Let's begin with an arginine on the target, a bacterial RNA polymerase sigma factor. It sits beside a largely hydrophobic stretch of helices, and our 73-residue minibinder meets it with both acidic and basic side chains.

Here is the target: MDDERRLFSELVENYQKKVFQVAFGMLGNKDEALDITQDVFVKAFRSYKKFRFNASPETWLIRITINRVRDYLRKEKLRRLLFLRPGNTSDNQINKMADNNESPQEILKEKQLQAHVRAFQDGLKGREREVFSLRFGNDYTIKEISELTGISQSSVKTYLYRALDKAQNYLADWKTQ

And here is the starting binder: DDDEDEREFRRLIPGNGEFGERLLRLYRRFRRRARRDPDDRERLRHVRDRGISPALFVLFIALVRLYIENNSR

Co-folded model of the target and the binder:
């Protein structure tokens, strides 16, 4: 067994959870996030000998992750438009998990609190979801998000503030606050 | 003030179980980040000005993080 395969195996072991966390934050679907994670490491392995130098392994892998998720979402959106167009409005059905008659204080069950978070995140789309999940789900700074996504820092802030305003509006609608 | 903010957060979370302890750790992590990050501090001020409890907002952020962690196992 050569040293290159062993070093790459250590990379997978050290970063597979982080890659999954980033993909899951962007997708909200565990099976899709697992598929993306596998695809990321396949792509990383093919380019491992060319990867060298000035980026950390984390930065390199997370850039691949973001690009693969973006590509997947673009292809999935096109597939839905071509095959599900008439009588199907998928994006507006995500928020049906929220119950207007209940509040977090009245619901102390972990499952129901997590369902509220899932419903909110499912209502975020595109760059807003990408930036929000990197900032609050994966604890990246605005500068790091800019480097990982290729979005300018000012645009990262704009998307982030839009997502945060939506979060504040969501919390205001929890009628027992 | 840090102690009072933490007591308010504790009143919002479920009882004494593992779930509550994980939320408290995430709260403390966010508070440490906010000390260094002006964007986090400005957001907390804005939340308060809009009449939303900053503790409730931080609870929501902690729940977002916990959701990702729970689904990454």

That arginine is the target's Arg135. The structures and effects we'll discuss are all computed, with none measured. Each trial makes its swaps in the parent, the best binder so far.

## Trial 1: Leu56

L56Y is expected to weaken the complex. Leu56, in the binder's fourth helix, only grazes the target's Leu171 and Trp174, while tyrosine lies against Lys175 instead. A bulky, polar-tipped ring may suit this hydrophobic edge less well.

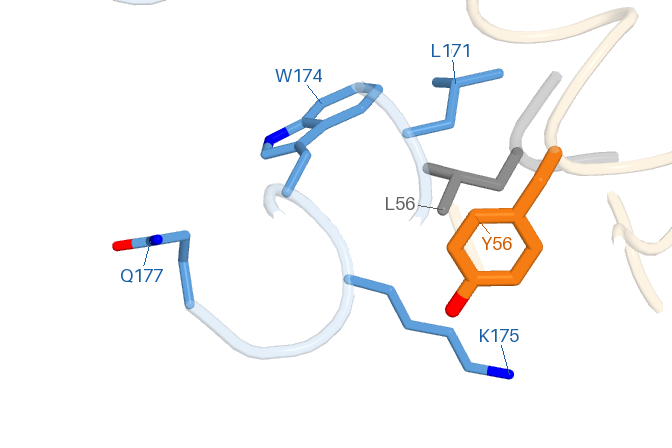
L56Y near Leu171, Trp174 and Lys175, with the old side chain gray, the new one orange and target residues blue. These views use one predicted model apiece and draw its polar contacts as dashes; the description keeps to bonds found in a majority of the models.

## Trial 2: Tyr67

In this binder, Y67R boosts predicted binding. Tyr67, further along that helix, rests against the target's Phe24, Gln114, Val117, Arg118 and Gln121. Arginine stays against Phe24 and Arg118, despite the latter's like charge, and hydrogen-bonds to Gln121 and the Gly28 backbone. Those bonds may help, or the tyrosine may simply fit poorly. We carry Y67R forward.

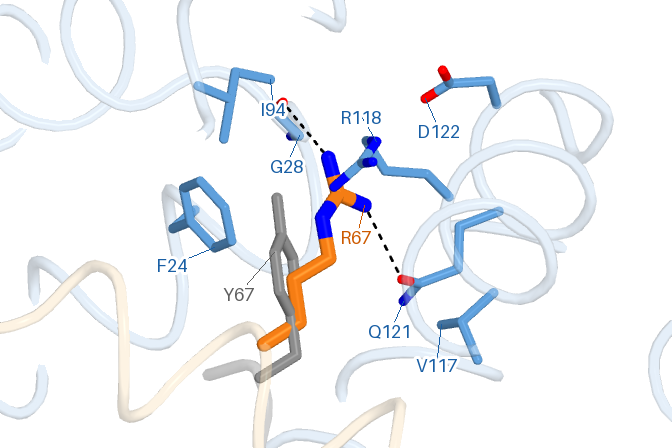
Y67R among the target's Phe24, Gly28, Arg118 and Gln121.

## Trial 3: Val47

Now V47K, and the predicted call is sharply reduced binding. Val47, in the third helix, touches the target's Gln168, which lysine hardly reaches. The binder's Asp37 and Arg43 also lose their salt bridges to Arg135 and Asp165, so the long, charged side chain may unsettle its neighbors.

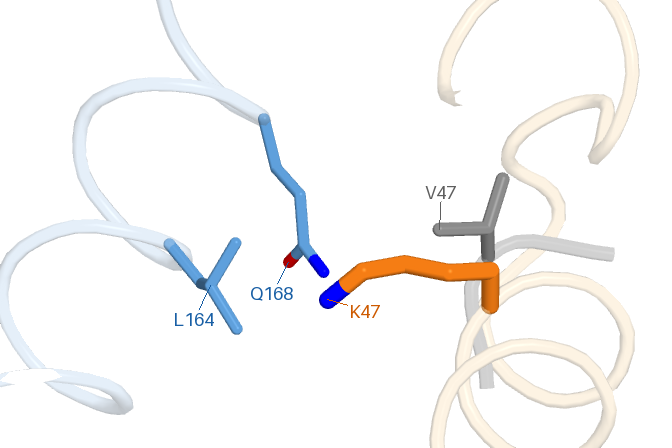
V47K beside the target's Leu164 and Gln168.

## Trial 4: Gly15

Carrying G15K, the binder should attach about as firmly as before. This loop glycine just brushes the target's Glu106. Lysine could in principle pair with that acid, but finds no lasting partner, and the parent stays.

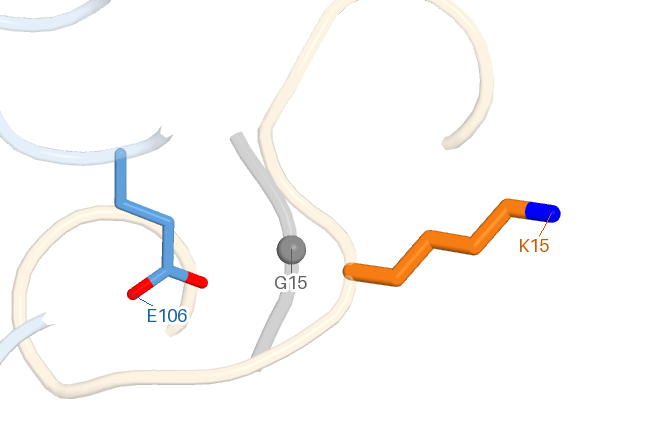
G15K near the target's Glu106.

## Trial 5: Arg33 and Asp40

If the binder acquires R33Y/D40K, the modelled complex becomes far less stable. Arg33, in the second helix, pairs with the target's Asp139 and hydrogen-bonds to the Arg135 backbone; tyrosine merely skims Asp139. Asp40, in the third helix, forms a salt bridge with Arg135, where lysine puts a like charge. Either change could account for the loss.

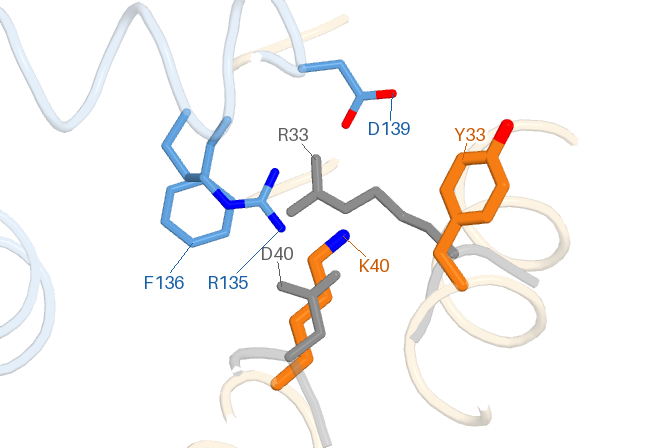
R33Y/D40K around the target's Arg135, Phe136 and Asp139.

## Trial 6: Arg33 and Asn71

With R33H/N71Y, predicted binding falls well below the parent's. The shorter histidine keeps none of Arg33's contacts. Near the binder's C-terminus, Asn71 touches the target's Phe24, and tyrosine adds Phe20 and Lys30. Whatever that broader contact is worth, it doesn't rescue the pair.

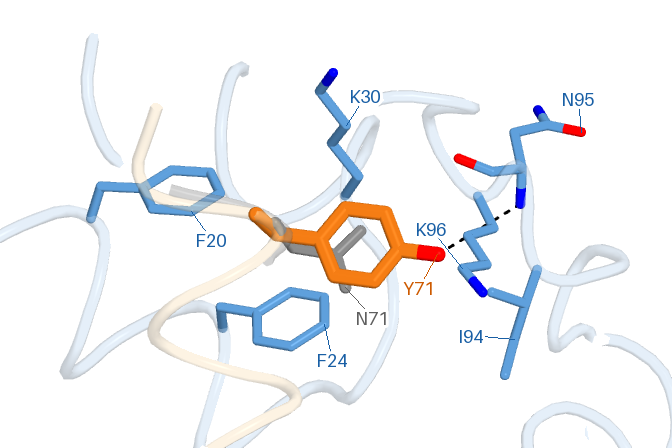
N71Y beside the target's Phe20, Phe24 and Lys30.

## Trial 7: Arg33

R33I is expected to weaken the complex greatly. Here position 33 changes alone. Isoleucine holds neither the target's Asp139 nor the Arg135 backbone, and the binder's Arg43 gives up its bonds to Asp165 and Gln168. I infer that arginine's reach and charge both matter here.

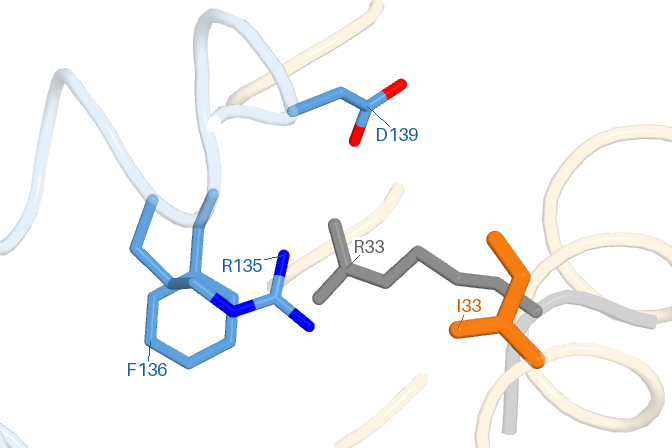
R33I facing the target's Arg135, Phe136 and Asp139.

## Trial 8: Phe30 and Gly51

F30Y/G51Y strongly reduces predicted binding. Phe30, in the second helix, leans on the target's Phe136, and tyrosine loses that contact. Loop position 51 has no stable partner before or after. The added hydroxyl at 30 may be unwelcome, or the loop may need glycine's flexibility; we can't separate the two.

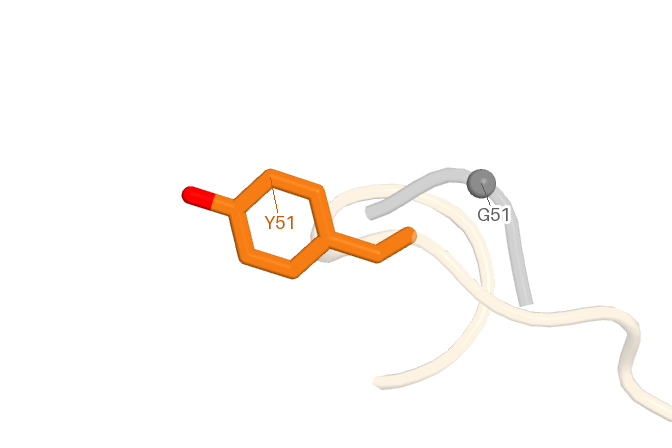
G51Y, with no target residue close enough to draw.

## Trial 9: Leu12 and Arg33

For L12R/R33P, the prediction is much weaker binding. Leu12, in the first helix, has no regular partner, while Arg12 makes a backbone hydrogen bond with the target's Lys109. Proline loses Arg33's contacts and may distort the second helix, whose Phe19 and Phe30 leave the target's Leu113 and Phe136. This fits the earlier losses at 33, though both swaps may contribute.

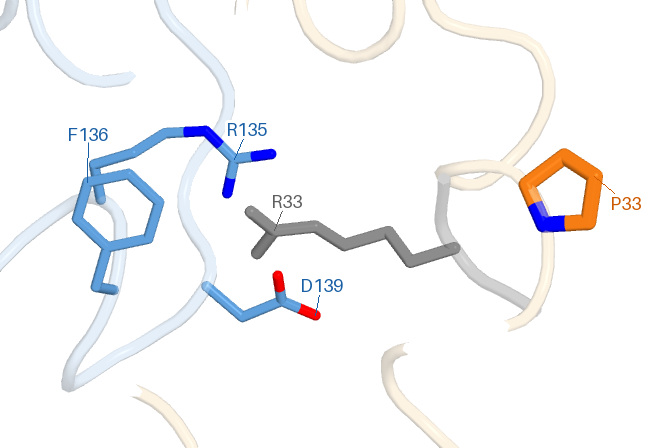
R33P near the target's Arg135, Phe136 and Asp139.

## Trial 10: Ile68

Carrying I68S, the binder is predicted to attach less firmly. Ile68, in the fourth helix, nestles among the target's Gln21, Phe24, Gly25 and Gly137. Serine retains only Gly137, hydrogen-bonding to its backbone. That bond apparently can't repay the lost hydrophobic bulk.

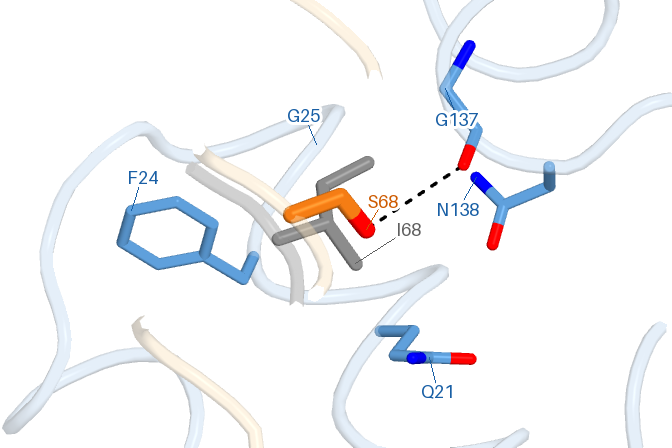
I68S among the target's Gln21, Phe24, Gly25 and Gly137.

## Trial 11: Arg67

With R67G, the computed complex is about as stable as before. Glycine gives up the hydrogen bonds to the target's Gly28 and Gln121, sheds the like charge beside Arg118, and scarcely meets Phe24 and Gln114. So the gain from Y67R may owe more to removing tyrosine than to adding arginine. The parent keeps Arg67.

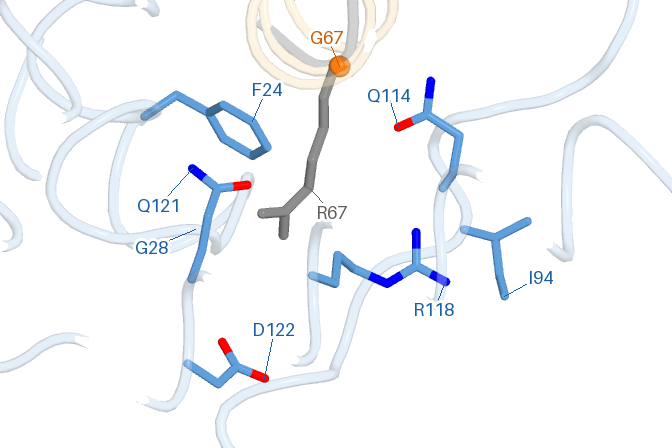
R67G near the target's Phe24, Gly28, Arg118 and Gln121.

## Trial 12: Phe57 and Arg67

F57L/R67Y leaves predicted binding badly impaired relative to the parent. Phe57, in the fourth helix, sits against the target's Leu164 and Leu171, which leucine only grazes. Tyr67 regains Gln114 and Val117 and hydrogen-bonds to Arg118, but reverses a favorable swap. This trial alone can't apportion the loss.

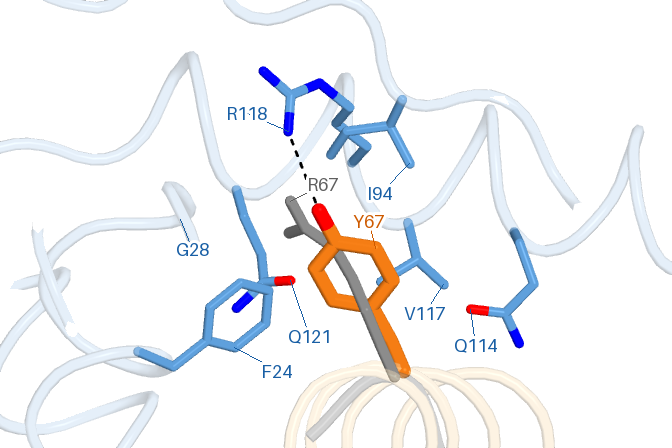
R67Y among the target's Phe24, Gln114, Val117 and Arg118.

## Trial 13: Leu63

L63F is expected to weaken the complex substantially. Leu63, in mid-helix, fits against the target's Leu113 and Val117. Phenylalanine keeps both and adds Ile94 and Gln114, but the binder's Phe60 parts from Trp174. The larger ring may be prying the helix out of position.

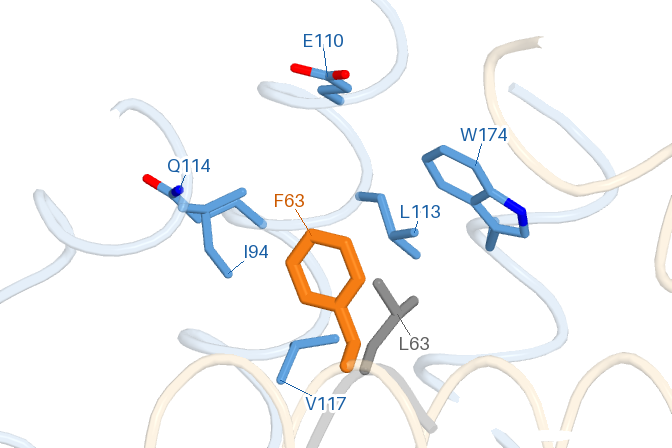
L63F among the target's Ile94, Leu113, Gln114 and Val117.

## Trial 14: Leu12 and Leu56

In the model, L12K/L56G reduces binding severely. Position 12 stays clear of the target with either side chain. In this parent, Leu56 rests on the target's Leu171 and Trp174, whereas glycine hardly reaches Leu171. Lost packing and a floppier helix are plausible causes, though L56G isn't tested alone.

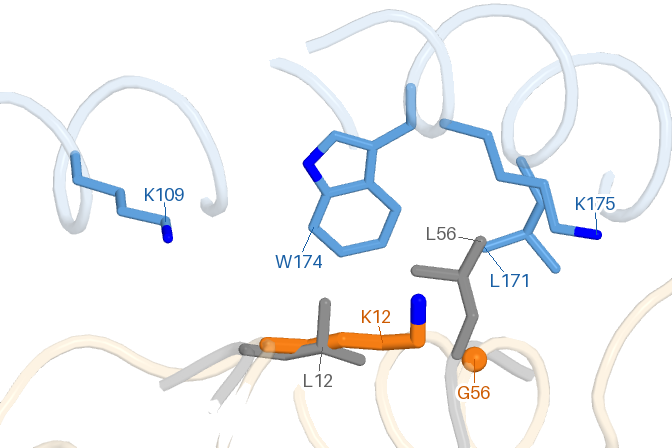
L12K/L56G with the target's Lys109, Leu171 and Trp174.

## Trial 15: Phe19 and Asp40

Next is F19M/D40I, and the predicted call is reduced binding. Phe19, in the second helix, covers the target's Glu110 and Leu113; methionine keeps only Glu110. Isoleucine at 40 can't form aspartate's salt bridge with Arg135. Each swap removes something, so either may be responsible.

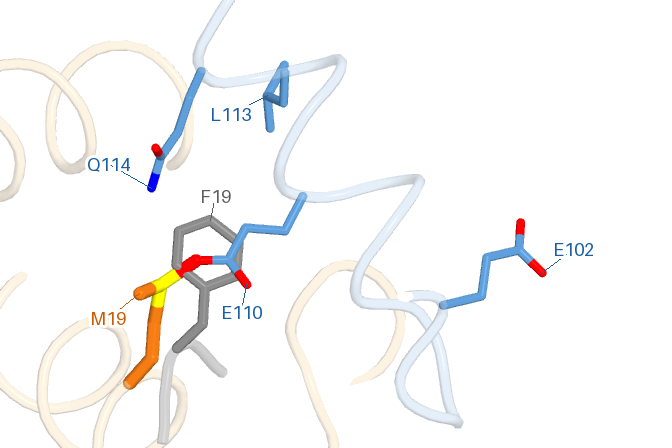
F19M beside the target's Glu110 and Leu113.

## Trial 16: Gly51 and Ile61

Carrying G51E/I61V, the binder should attach far less firmly. Glutamate, like Gly51, finds no partner, and the smaller valine still touches the target's Phe136 from the fourth helix. These contacts don't explain the drop, although elsewhere the binder's Phe30, Arg33 and Val47 lose interactions.

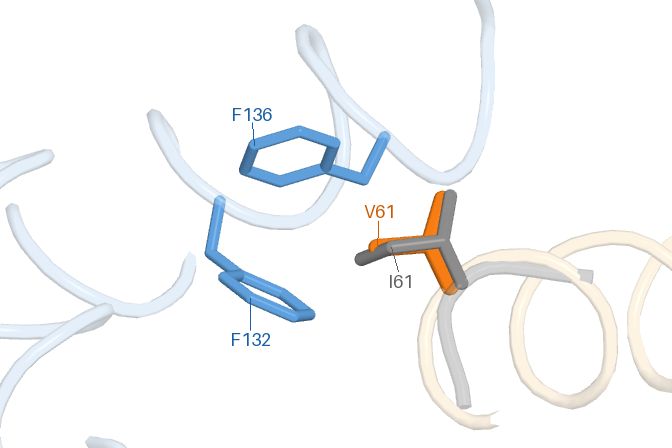
I61V next to the target's Phe132 and Phe136.

## Trial 17: Phe57

If the binder acquires F57L alone, the modelled complex is much less stable. Leucine keeps the target's Leu164 but loses Leu171, and the binder's Arg43 lets go of Asp165 and Gln168. The aromatic ring seems needed to fill this space, and its loss could suffice to explain trial 12.

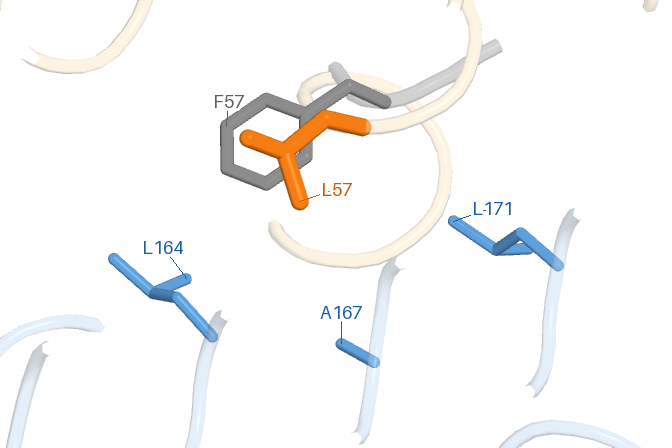
F57L beside the target's Leu164, Ala167 and Leu171.

## Trial 18: Arg43 and His46

With R43E/H46Y, predicted binding improves on the parent's. Both sit in the third helix. Arg43 touches the target's Leu164 and bonds to Asp165 and Gln168; glutamate instead pairs with Arg135 and lies along Leu160, Tyr161 and Leu164. His46 only skims Asp165 and Gln168, while tyrosine settles against Tyr161 and Leu164 and hydrogen-bonds to Asp165.

The binder's Glu42 also gains a salt bridge to Lys157. The swaps may cooperate, with tyrosine taking over Asp165, and we keep both. Notice that Phe30's contact with Phe136 and Arg33's bond to the Arg135 backbone vanish here too, so neither seems indispensable.

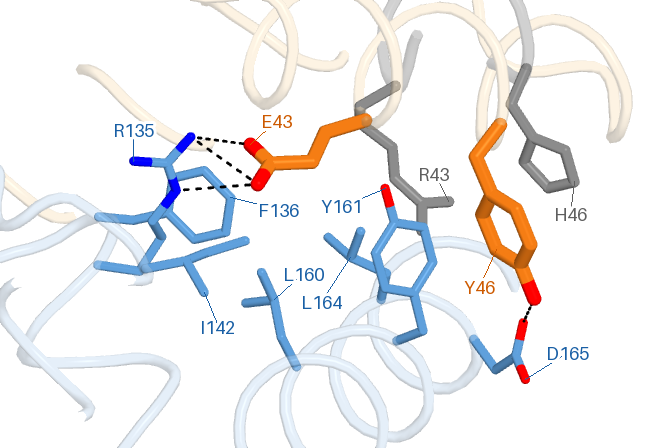
R43E/H46Y among the target's Arg135, Tyr161, Leu164 and Asp165.

The best design overall is therefore R43E/H46Y/Y67R, with a confidently modelled interface and far better predicted binding than the start.

Here is its sequence: DDDEDEREFRRLIPGNGEFGERLLRLYRRFRRRARRDPDDREELRYVRDRGISPALFVLFIALVRLRIENNSR

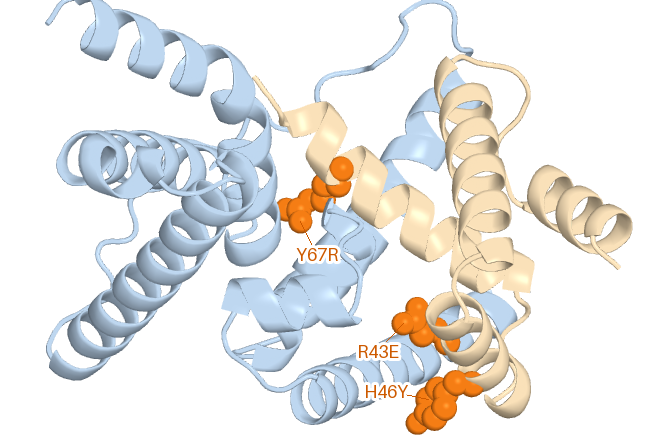
The final complex, with the target pale blue, the binder pale orange and the side chains that differ from the start as orange spheres.

So what does this target want? The predictions favor a closely fitted hydrophobic face on the binder's fourth helix: leucine at 56 against the target's Leu171 and Trp174, phenylalanine at 57 against Leu164, leucine at 63 against Leu113 and Val117, and isoleucine at 68 against Phe24. The binder's Phe60 and Val64 complete that face, though neither is varied.

Around it, they favor matched charges: arginine at 33 for the target's Asp139, and acids at 37, 40 and 43 around Arg135, with Glu43 supported only in combination with Tyr46. Position 67 does about equally well with arginine or glycine.

They disfavor replacing Arg33, putting lysine at 47 or tyrosine at 67, shrinking 57 or 68, and enlarging 56 or 63. Both swaps of Gly51 come in losing pairs, so treat it cautiously. In these models, touching more of the target is no guarantee of a better fit.